A glutamate sits among the greasy side chains of a helix at this site, an acidic group on a largely hydrophobic surface. The target is a LuxR family transcriptional regulator from Bacteroidota, possibly just one domain of it, and the binder is a 113-residue nanobody. All structures and binding outcomes here are computed, and none has been measured.

Target sequence: MNRIHPQDMPFFLKFEQHVTNFYNDLTVDRIGQYKVQYDLRIRKKDGNYSRMLIQYIIVNHQGHDLKHSFHLHTDITHIKSEGKPHLSVIGLNGLPSYYNIQESITCIASKSLFTTREREILKGIVEGKSSRQLACELFVSIHTINSHRKNILAKGNVKTPLELVRKAITEGWI

Starting nanobody, numbered sequentially rather than by an antibody scheme: QVQLVESGGGLVQPGRSLRLSCAASGYFIILSSSAWYRQAPGKQRELVASIFFFGFTLYADSVKGRFTISRDNGKNTVYLQMNSLKPEDTAVYYCNVNYGKYWGQGTQVTVSS

This is the structural model for those sequences.
Amino acid sequence: MNRIHPQDMPFFLKFEQHVTNFYNDLTVDRIGQYKVQYDLRIRKKDGNYSRMLIQYIIVNHQGHDLKHSFHLHTDITHIKSEGKPHLSVIGLNGLPSYYNIQESITCIASKSLFTTREREILKGIVEGKSSRQLACELFVSIHTINSHRKNILAKGNVKTPLELVRKAITEGWI
Amino acid sequence: QVQLVESGGGLVQPGRSLRLSCAASGYFIILSSSAWYRQAPGKQRELVASIFFFGFTLYADSVKGRFTISRDNGKNTVYLQMNSLKPEDTAVYYCNVNYGKYWGQGTQVTVSS
Repeated sequence: MNRIHPQDMPFFLKFEQHVTNFYNDLTVDRIGQYKVQYDLRIRKKDGNYSRMLIQYIIVNHQGHDLKHSFHLHTDITHIKSEGKPHLSVIGLNGLPSYYNIQESITCIASKSLFTTREREILKGIVEGKSSRQLACELFVSIHTINSHRKNILAKGNVKTPLELVRKAITEGWI
Repeated sequence: QVQLVESGGGLVQPGRSLRLSCAASGYFIILSSSAWYRQAPGKQRELVASIFFFGFTLYADSVKGRFTISRDNGKNTVYLQMNSLKPEDTAVYYCNVNYGKYWGQGTQVTVSS
């Protein structure tokens, strides 16, 4: 069992209640149209804390069958070692997103800033994959990957790959 | 209408194991936290274990290392595996879903020689 940092435990409990209330206010057919994203410091077996980005989605089969969820845990300590945990609910397919729910809820329409291919490449960049790895996995030239990387930086309004990764995580682009 | 049905209680000897089940209908347990509570005669009801929405678990100190809470979202069922049972574990065990909103009617667990 992972241990939540004592300073983050109050945030976790609030996140639990907010997300529970959010999903229970939805009709069943809409539950699968949102991704939940939050970060917490989790103590590893060696006693050190890592900041984990947790992404969670409930799978809604045919609009009425809620049996499965998917969880993705990413260590983001190298990007955000300090600071308050944040909770966001990301709307899919144009539904509104709610960022940093603890403070005030700002309803922002979820827009696809990136094309489908750009999102695949962006996810690979955040995961630390090289342009060569991405070219191989996506069956395109490395030149094509590098062109997409430049477009992604421009669309993200950031100047460096490190800033892109940080912004992609904090804004829920992946 | 939400219904929670506990099962798996009974009379057992100290040191033995039981597995409690709580089958939910009318509500998807994937949408909230679930918990087991117990109440011994003459005592206040106490939290035994919780499994949170995000899957983290919490245990009372008196049961840590002996009891395990789990859920199967596909069967819409919450479980409590109770190992190394002691006479002081004797109580009615209640399933709870959604932070006290939904309760089962309880199942008796008795641990005695």

That glutamate is the target's E16. The nanobody surrounds it with F52, F53 and F54 of CDR2 and Y99 of CDR3, while F56 lies against the target's I4, F12 and I42. CDR1 covers the target's N24 and a neighboring patch that includes I58 and L66. Each design mutates the running best, initially this starting nanobody, and is compared with it.

## Design 1: Y27Q

Y27Q, in CDR1, is predicted to bind far more weakly. The tyrosine lies against the target's N24 and hydrogen bonds to it, whereas the glutamine variant cannot be placed with confidence. Glutamine can also hydrogen bond, so the missing ring may be what matters in this setting.

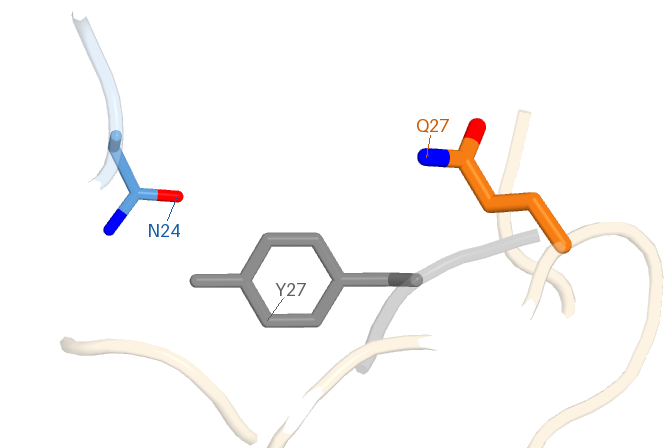
Y27Q laid onto the earlier pose beside the target's N24, with the old side chain gray, the new one orange and target residues blue. Only one of the repeated predictions is pictured each time, with dashes for its possible hydrogen bonds; a bond that most other predictions lack is treated as absent in the text.

## Design 2: F54V/N98V

F54V/N98V leaves predicted binding essentially unchanged. In CDR2, F54 reaches the target's F12, E16, Y38 and Y56, among others, while valine rests on the strand residues I54, Y56 and H71. Position 98 in CDR3 stays peripheral. A smaller hydrophobe at 54 seems tolerable in this pairing, but the starting nanobody remains the running best.

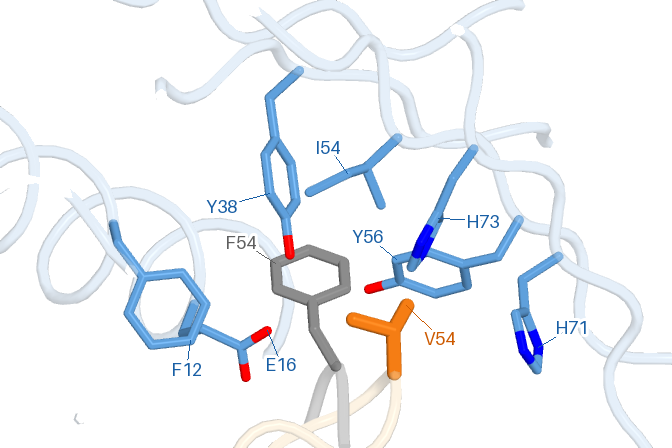
F54V with the target's F12, E16, Y38, I54, Y56 and H71.

## Design 3: S32D

S32D, in CDR1, is computed to be strongly unfavorable. Serine only grazes the target's T20, but aspartate presses against it, and the nanobody's L31 loses its backbone hydrogen bond to the target's N24. A likely cost is holding a larger, charged group against the helix with no compensating partner.

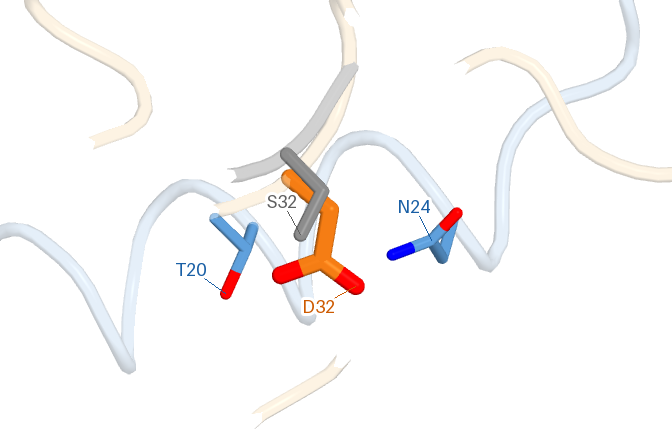
S32D near the target's T20 and N24.

## Design 4: F53R/N98G

F53R/N98G is superior by the score and becomes the running best. F53 contacts the target's V19, Y23, Y56 and I58, with a backbone hydrogen bond to E16. Arginine still lies along Y23 and Y56, but also forms a salt bridge with E16 and a hydrogen bond to Y56. A long chain with a positive tip suits an acid among aromatics, and position 98 remains marginal, so arginine is the likelier contributor, though the mutations are not separated.

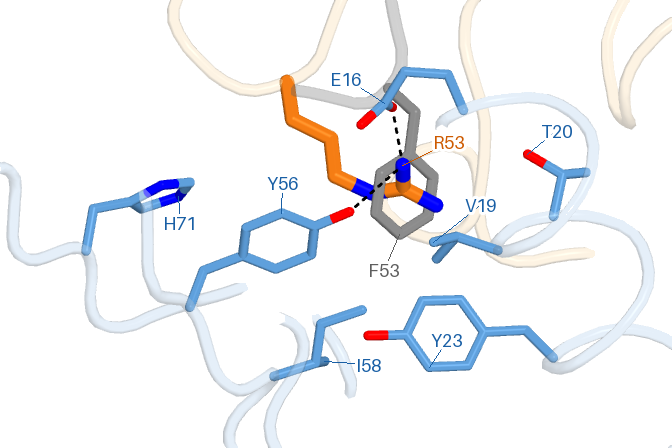
F53R among the target's E16, V19, Y23, Y56 and I58.

## Design 5: I30K/R53E

With I30K/R53E, the nanobody is predicted to bind much more weakly, and no reliable pose emerges. I30 in CDR1 normally touches the target's I58, L66, K67 and H68. Both mutations would bring like charges together, lysine near the target's K67 and glutamate near its E16, and either could be responsible.

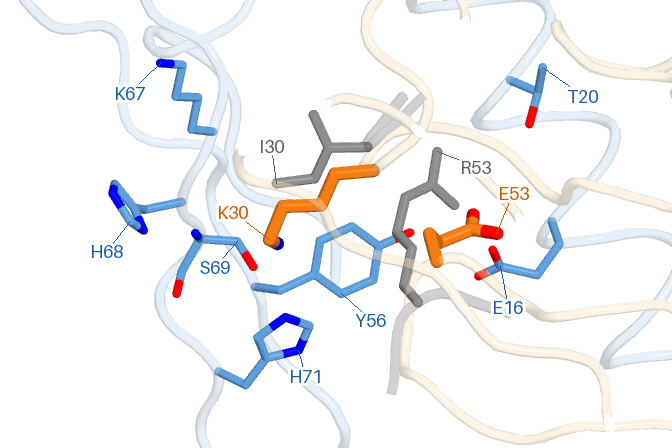
R53E and I30K laid onto the earlier pose, near the target's E16, Y56, K67 and H68.

## Design 6: F52E/R53Y/G98A/Y99D

F52E/R53Y/G98A/Y99D is far inferior by the score, and its placement is uncertain. Acids replace the ring lying on the target's F12, L13 and E16 and the ring lying on its Q17 and T20, while the arginine needed for the salt bridge goes. Extra negative charge around E16 is a plausible cause, but no single mutation can be blamed.

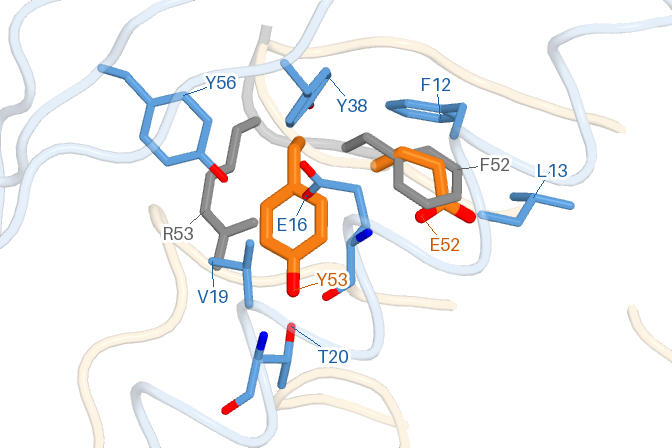
R53Y and F52E laid onto the earlier pose, by the target's F12, L13, E16 and Y56.

## Design 7: I30T/L31F

The CDR1 pair I30T/L31F is computed to be highly unfavorable, leaving no trustworthy model of the complex. In the running best, I30 and L31 share the target's L66, with L31 also against its Y23 and I31. Threonine offers less hydrophobic surface and phenylalanine needs more room, so this patch may be selective about shape.

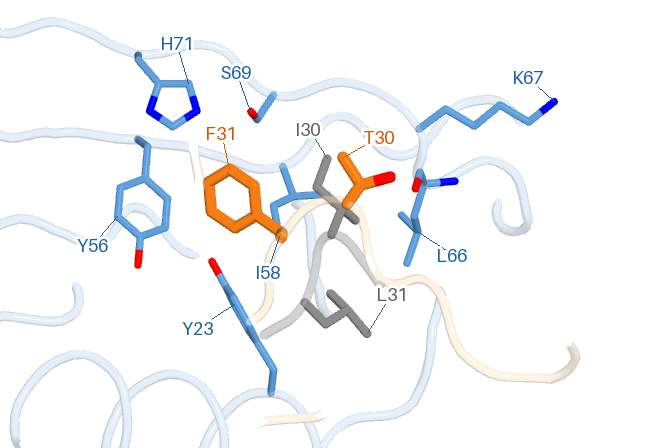
L31F and I30T laid onto the earlier pose, near the target's Y23, I58, L66 and K67.

## Design 8: I30Y

Alone, I30Y is predicted to bind much more weakly. Tyrosine retains the target's I58 and K67 but gives up L66 and H68, and the nanobody's L31 also comes off L66. The bulky ring appears to disturb how both CDR1 side chains seat.

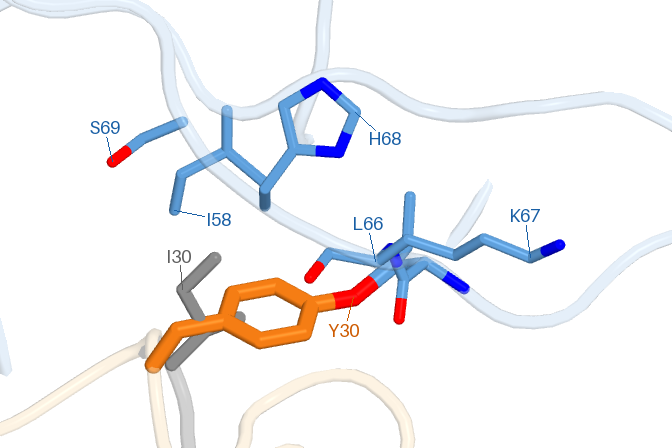
I30Y beside the target's I58, L66, K67, H68 and S69.

## Design 9: S32G

S32G is computed to be favorable and joins F53R/N98G in the running best. Serine now rests on the target's T20, whereas glycine hardly reaches it. The nanobody's L31 gains a backbone hydrogen bond to T20, Y27 settles against the target's N24, and Y99 hydrogen bonds to the backbone of the target's L13. Removing the side chain probably lets the loop fit the helix better, which agrees with the cost of aspartate here.

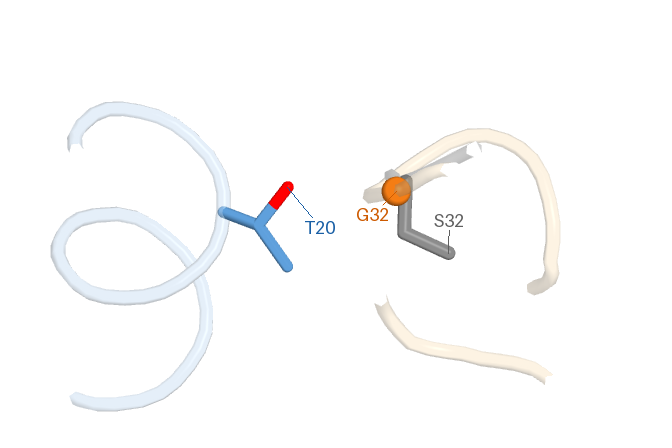
S32G next to the target's T20.

## Design 10: Y27N/G32S/R53F/F54A

By the score, Y27N/G32S/R53F/F54A is greatly inferior, with no dependable pose. It reverses the gain at 32, removes the arginine paired with the target's E16, and takes away the ring beside N24. Alanine also leaves little to cover the target's I54, Y56, H71 and H73, where F54 now sits. These losses cannot be disentangled.

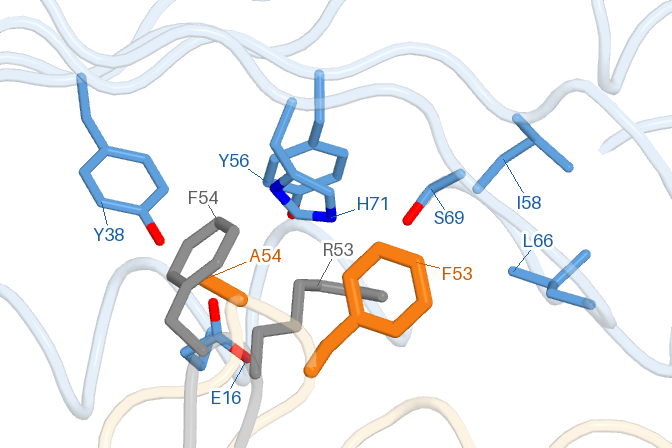
R53F and F54A with the target's E16, Y38, Y56 and H71.

## Design 11: S33N/F56Y

S33N/F56Y is predicted to bind more weakly. Position 33 in CDR1 skims the target's T20 with either residue. The nanobody's new tyrosine keeps the contacts F56 makes with the target's I4 and F12, adds M9, and hydrogen bonds to N2. The interface looks richer, so the contacts do not explain the decline.

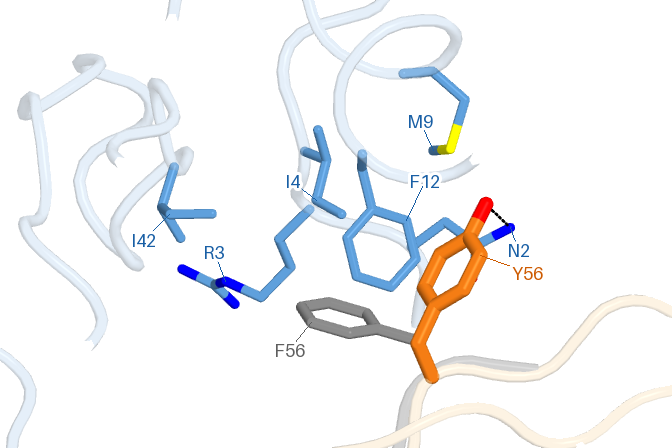
F56Y near the target's N2, I4, M9 and F12.

## Design 12: I30E/F54Y/F56S/G98S

A large unfavorable change is computed for I30E/F54Y/F56S/G98S, which cannot be positioned reliably. Glutamate would put a charge against the target's I58 and L66, and serine at 56 would uncover its I4 and F12. Lost hydrophobic contact is a reasonable guess, though the hydroxyls added at 54 and 98 may contribute.

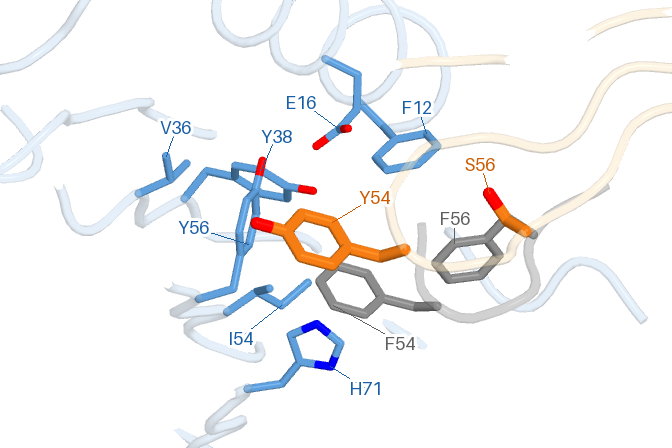
F54Y and F56S laid onto the earlier pose, by the target's F12, Y38, I54, Y56 and H71.

## Design 13: F28N/G32S

F28N/G32S is predicted to bind far more weakly, and the model settles on no convincing pose. F28 in CDR1 covers the target's V28, D65 and L66, a job for which a small polar amide is poorly suited. Serine at 32 is already disfavored but is compatible with a defined pose in earlier designs, so losing the ring probably adds to the damage.

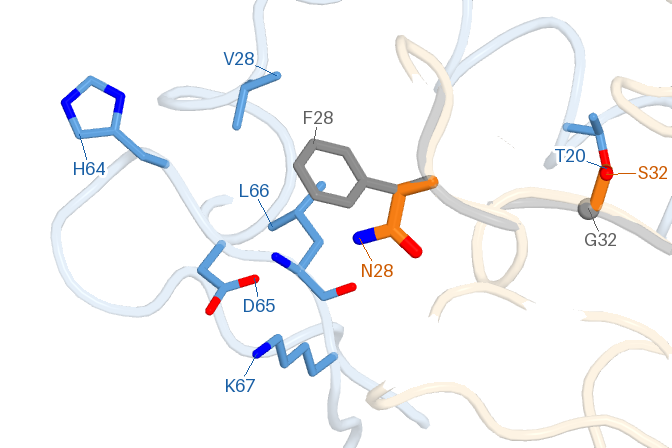
F28N and G32S laid onto the earlier pose, near the target's T20, V28, D65 and L66.

## Design 14: F28Y/G32S/L58E/Y99F

F28Y/G32S/L58E/Y99F comes out inferior by the score. Tyrosine at 28 keeps the target's V28 and L66 and hydrogen bonds to the backbone of H64, while the nanobody's position 58 stays at the fringe. F99 still lies on the target's E16, Q17 and T20 but lacks the hydroxyl to bond with L13. Serine again presses on T20 and the nanobody's Y27 loses packing against N24, so undoing S32G may account for much of the decline.

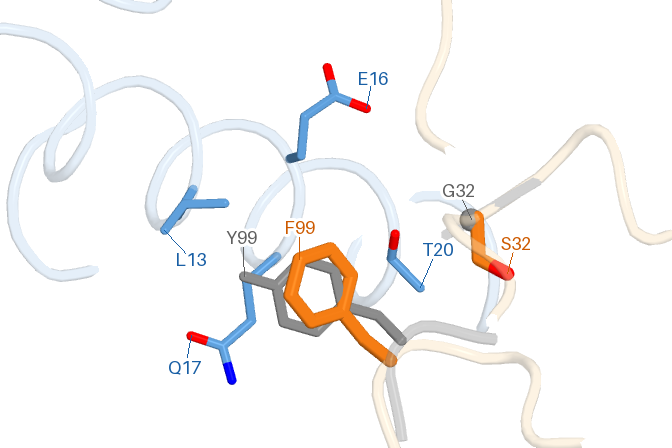
Y99F and G32S along the target's L13, E16, Q17 and T20.

## Design 15: Y27R/Y99H

For Y27R/Y99H, the computed effect is strongly unfavorable and the pose is unresolved. Both original tyrosines combine packing with a hydrogen bond, Y27 at the target's N24 and Y99 along the stretch from L13 to T20. Given the result with Y27Q, the change at 27 could suffice, but histidine is not tested alone.

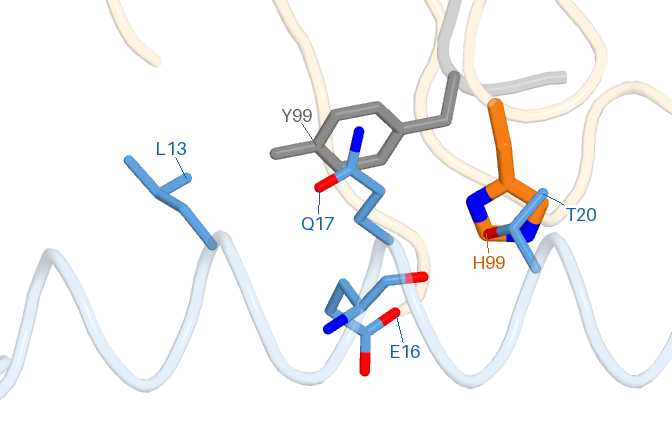
Y99H laid onto the earlier pose, beside the target's L13, E16, Q17 and T20.

## Design 16: I30V

The conservative I30V is predicted to bind more weakly. Valine holds the target's I58 and L66 but no longer reaches K67 or H68, and a new contact between the nanobody's L31 and I58 does not compensate. With tyrosine also disfavored, isoleucine seems to offer the best-fitting size among those tried.

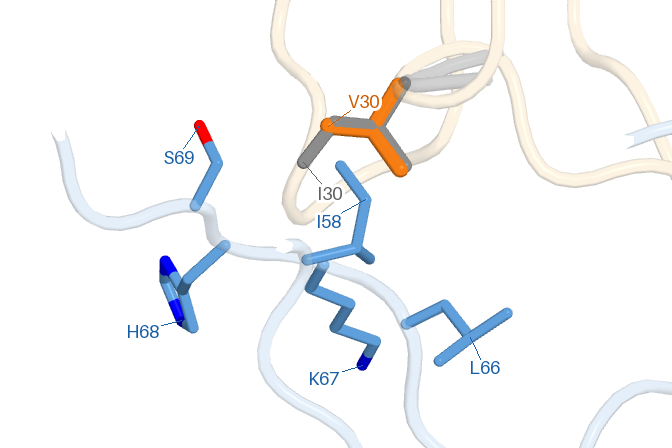
I30V with the target's I58, L66, K67 and H68.

## Design 17: S33P/F52Y/F56V/Y99N

S33P/F52Y/F56V/Y99N is predicted to bind more tightly and becomes the running best. Proline rests on the target's T20, which serine only brushes, and may stiffen CDR1. Y52 keeps the target's F12 and L13 and adds E16, while V56 retains F12 and trades I4 for M1 and M9. N99 gives up the hydrogen bond to the target's L13 for one to N21, and the backbone of the nanobody's G98 bonds to N24. Y27 loses its hold on N24, so that contact is evidently dispensable here. The gain belongs to the four mutations together.

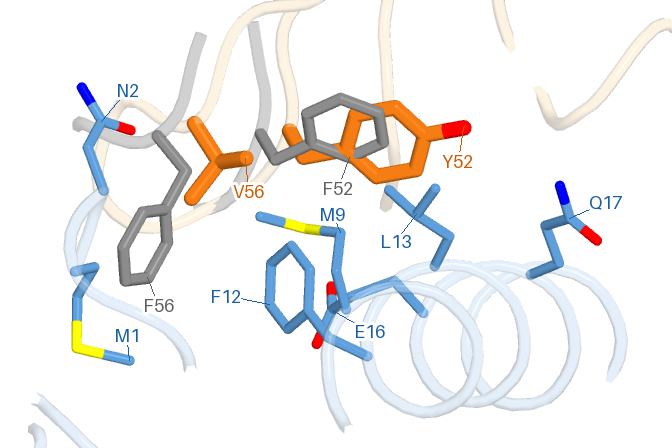
F56V and F52Y against the target's M1, M9, F12, L13 and E16.

## What this target wants

Design 17 is the best overall. It carries S32G/S33P/F52Y/F53R/F56V/N98G/Y99N, has a confidently modelled interface, and is predicted to bind far more tightly than the starting nanobody.

Final sequence: QVQLVESGGGLVQPGRSLRLSCAASGYFIILGPSAWYRQAPGKQRELVASIYRFGVTLYADSVKGRFTISRDNGKNTVYLQMNSLKPEDTAVYYCNVGNGKYWGQGTQVTVSS

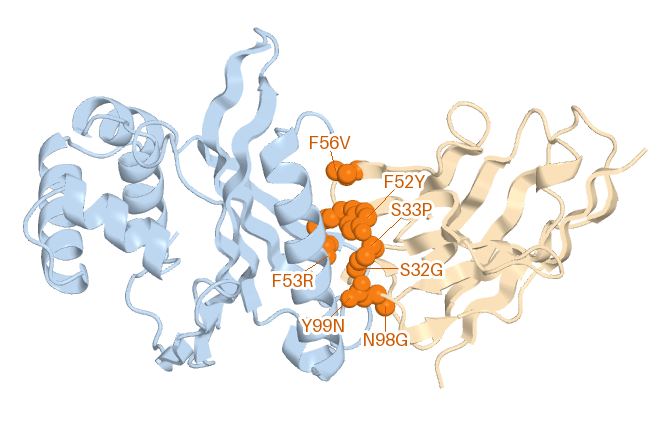
The final complex, with the target pale blue, the nanobody pale orange and side chains that differ from the start as orange spheres.

The predictions favor a positive charge flanked by hydrophobic side chains. In CDR2, R53 pairs with the target's E16 and bonds to its Y56. Around it, an aromatic at 52 covers the target's F12 and L13, a hydrophobe at 54 lies on the strands, and another at 56 meets the target's N-terminal segment.

In CDR1, the favored arrangement is a ring at 28, isoleucine at 30 and leucine at 31, all converging on the target's L66, followed by glycine at 32 to clear T20. P33, G98 and N99 fit along the helix from Q17 to N24, though their support comes only from combined mutations. Tyrosine is worth keeping at 27, since every design replacing it fares much worse, even though it makes no final contact.

The predictions argue against a side chain at 32, especially an acidic one, and against enlarging or trimming I30. Less directly, they disfavor acids near the target's E16 and charged or small polar residues on its hydrophobic patches.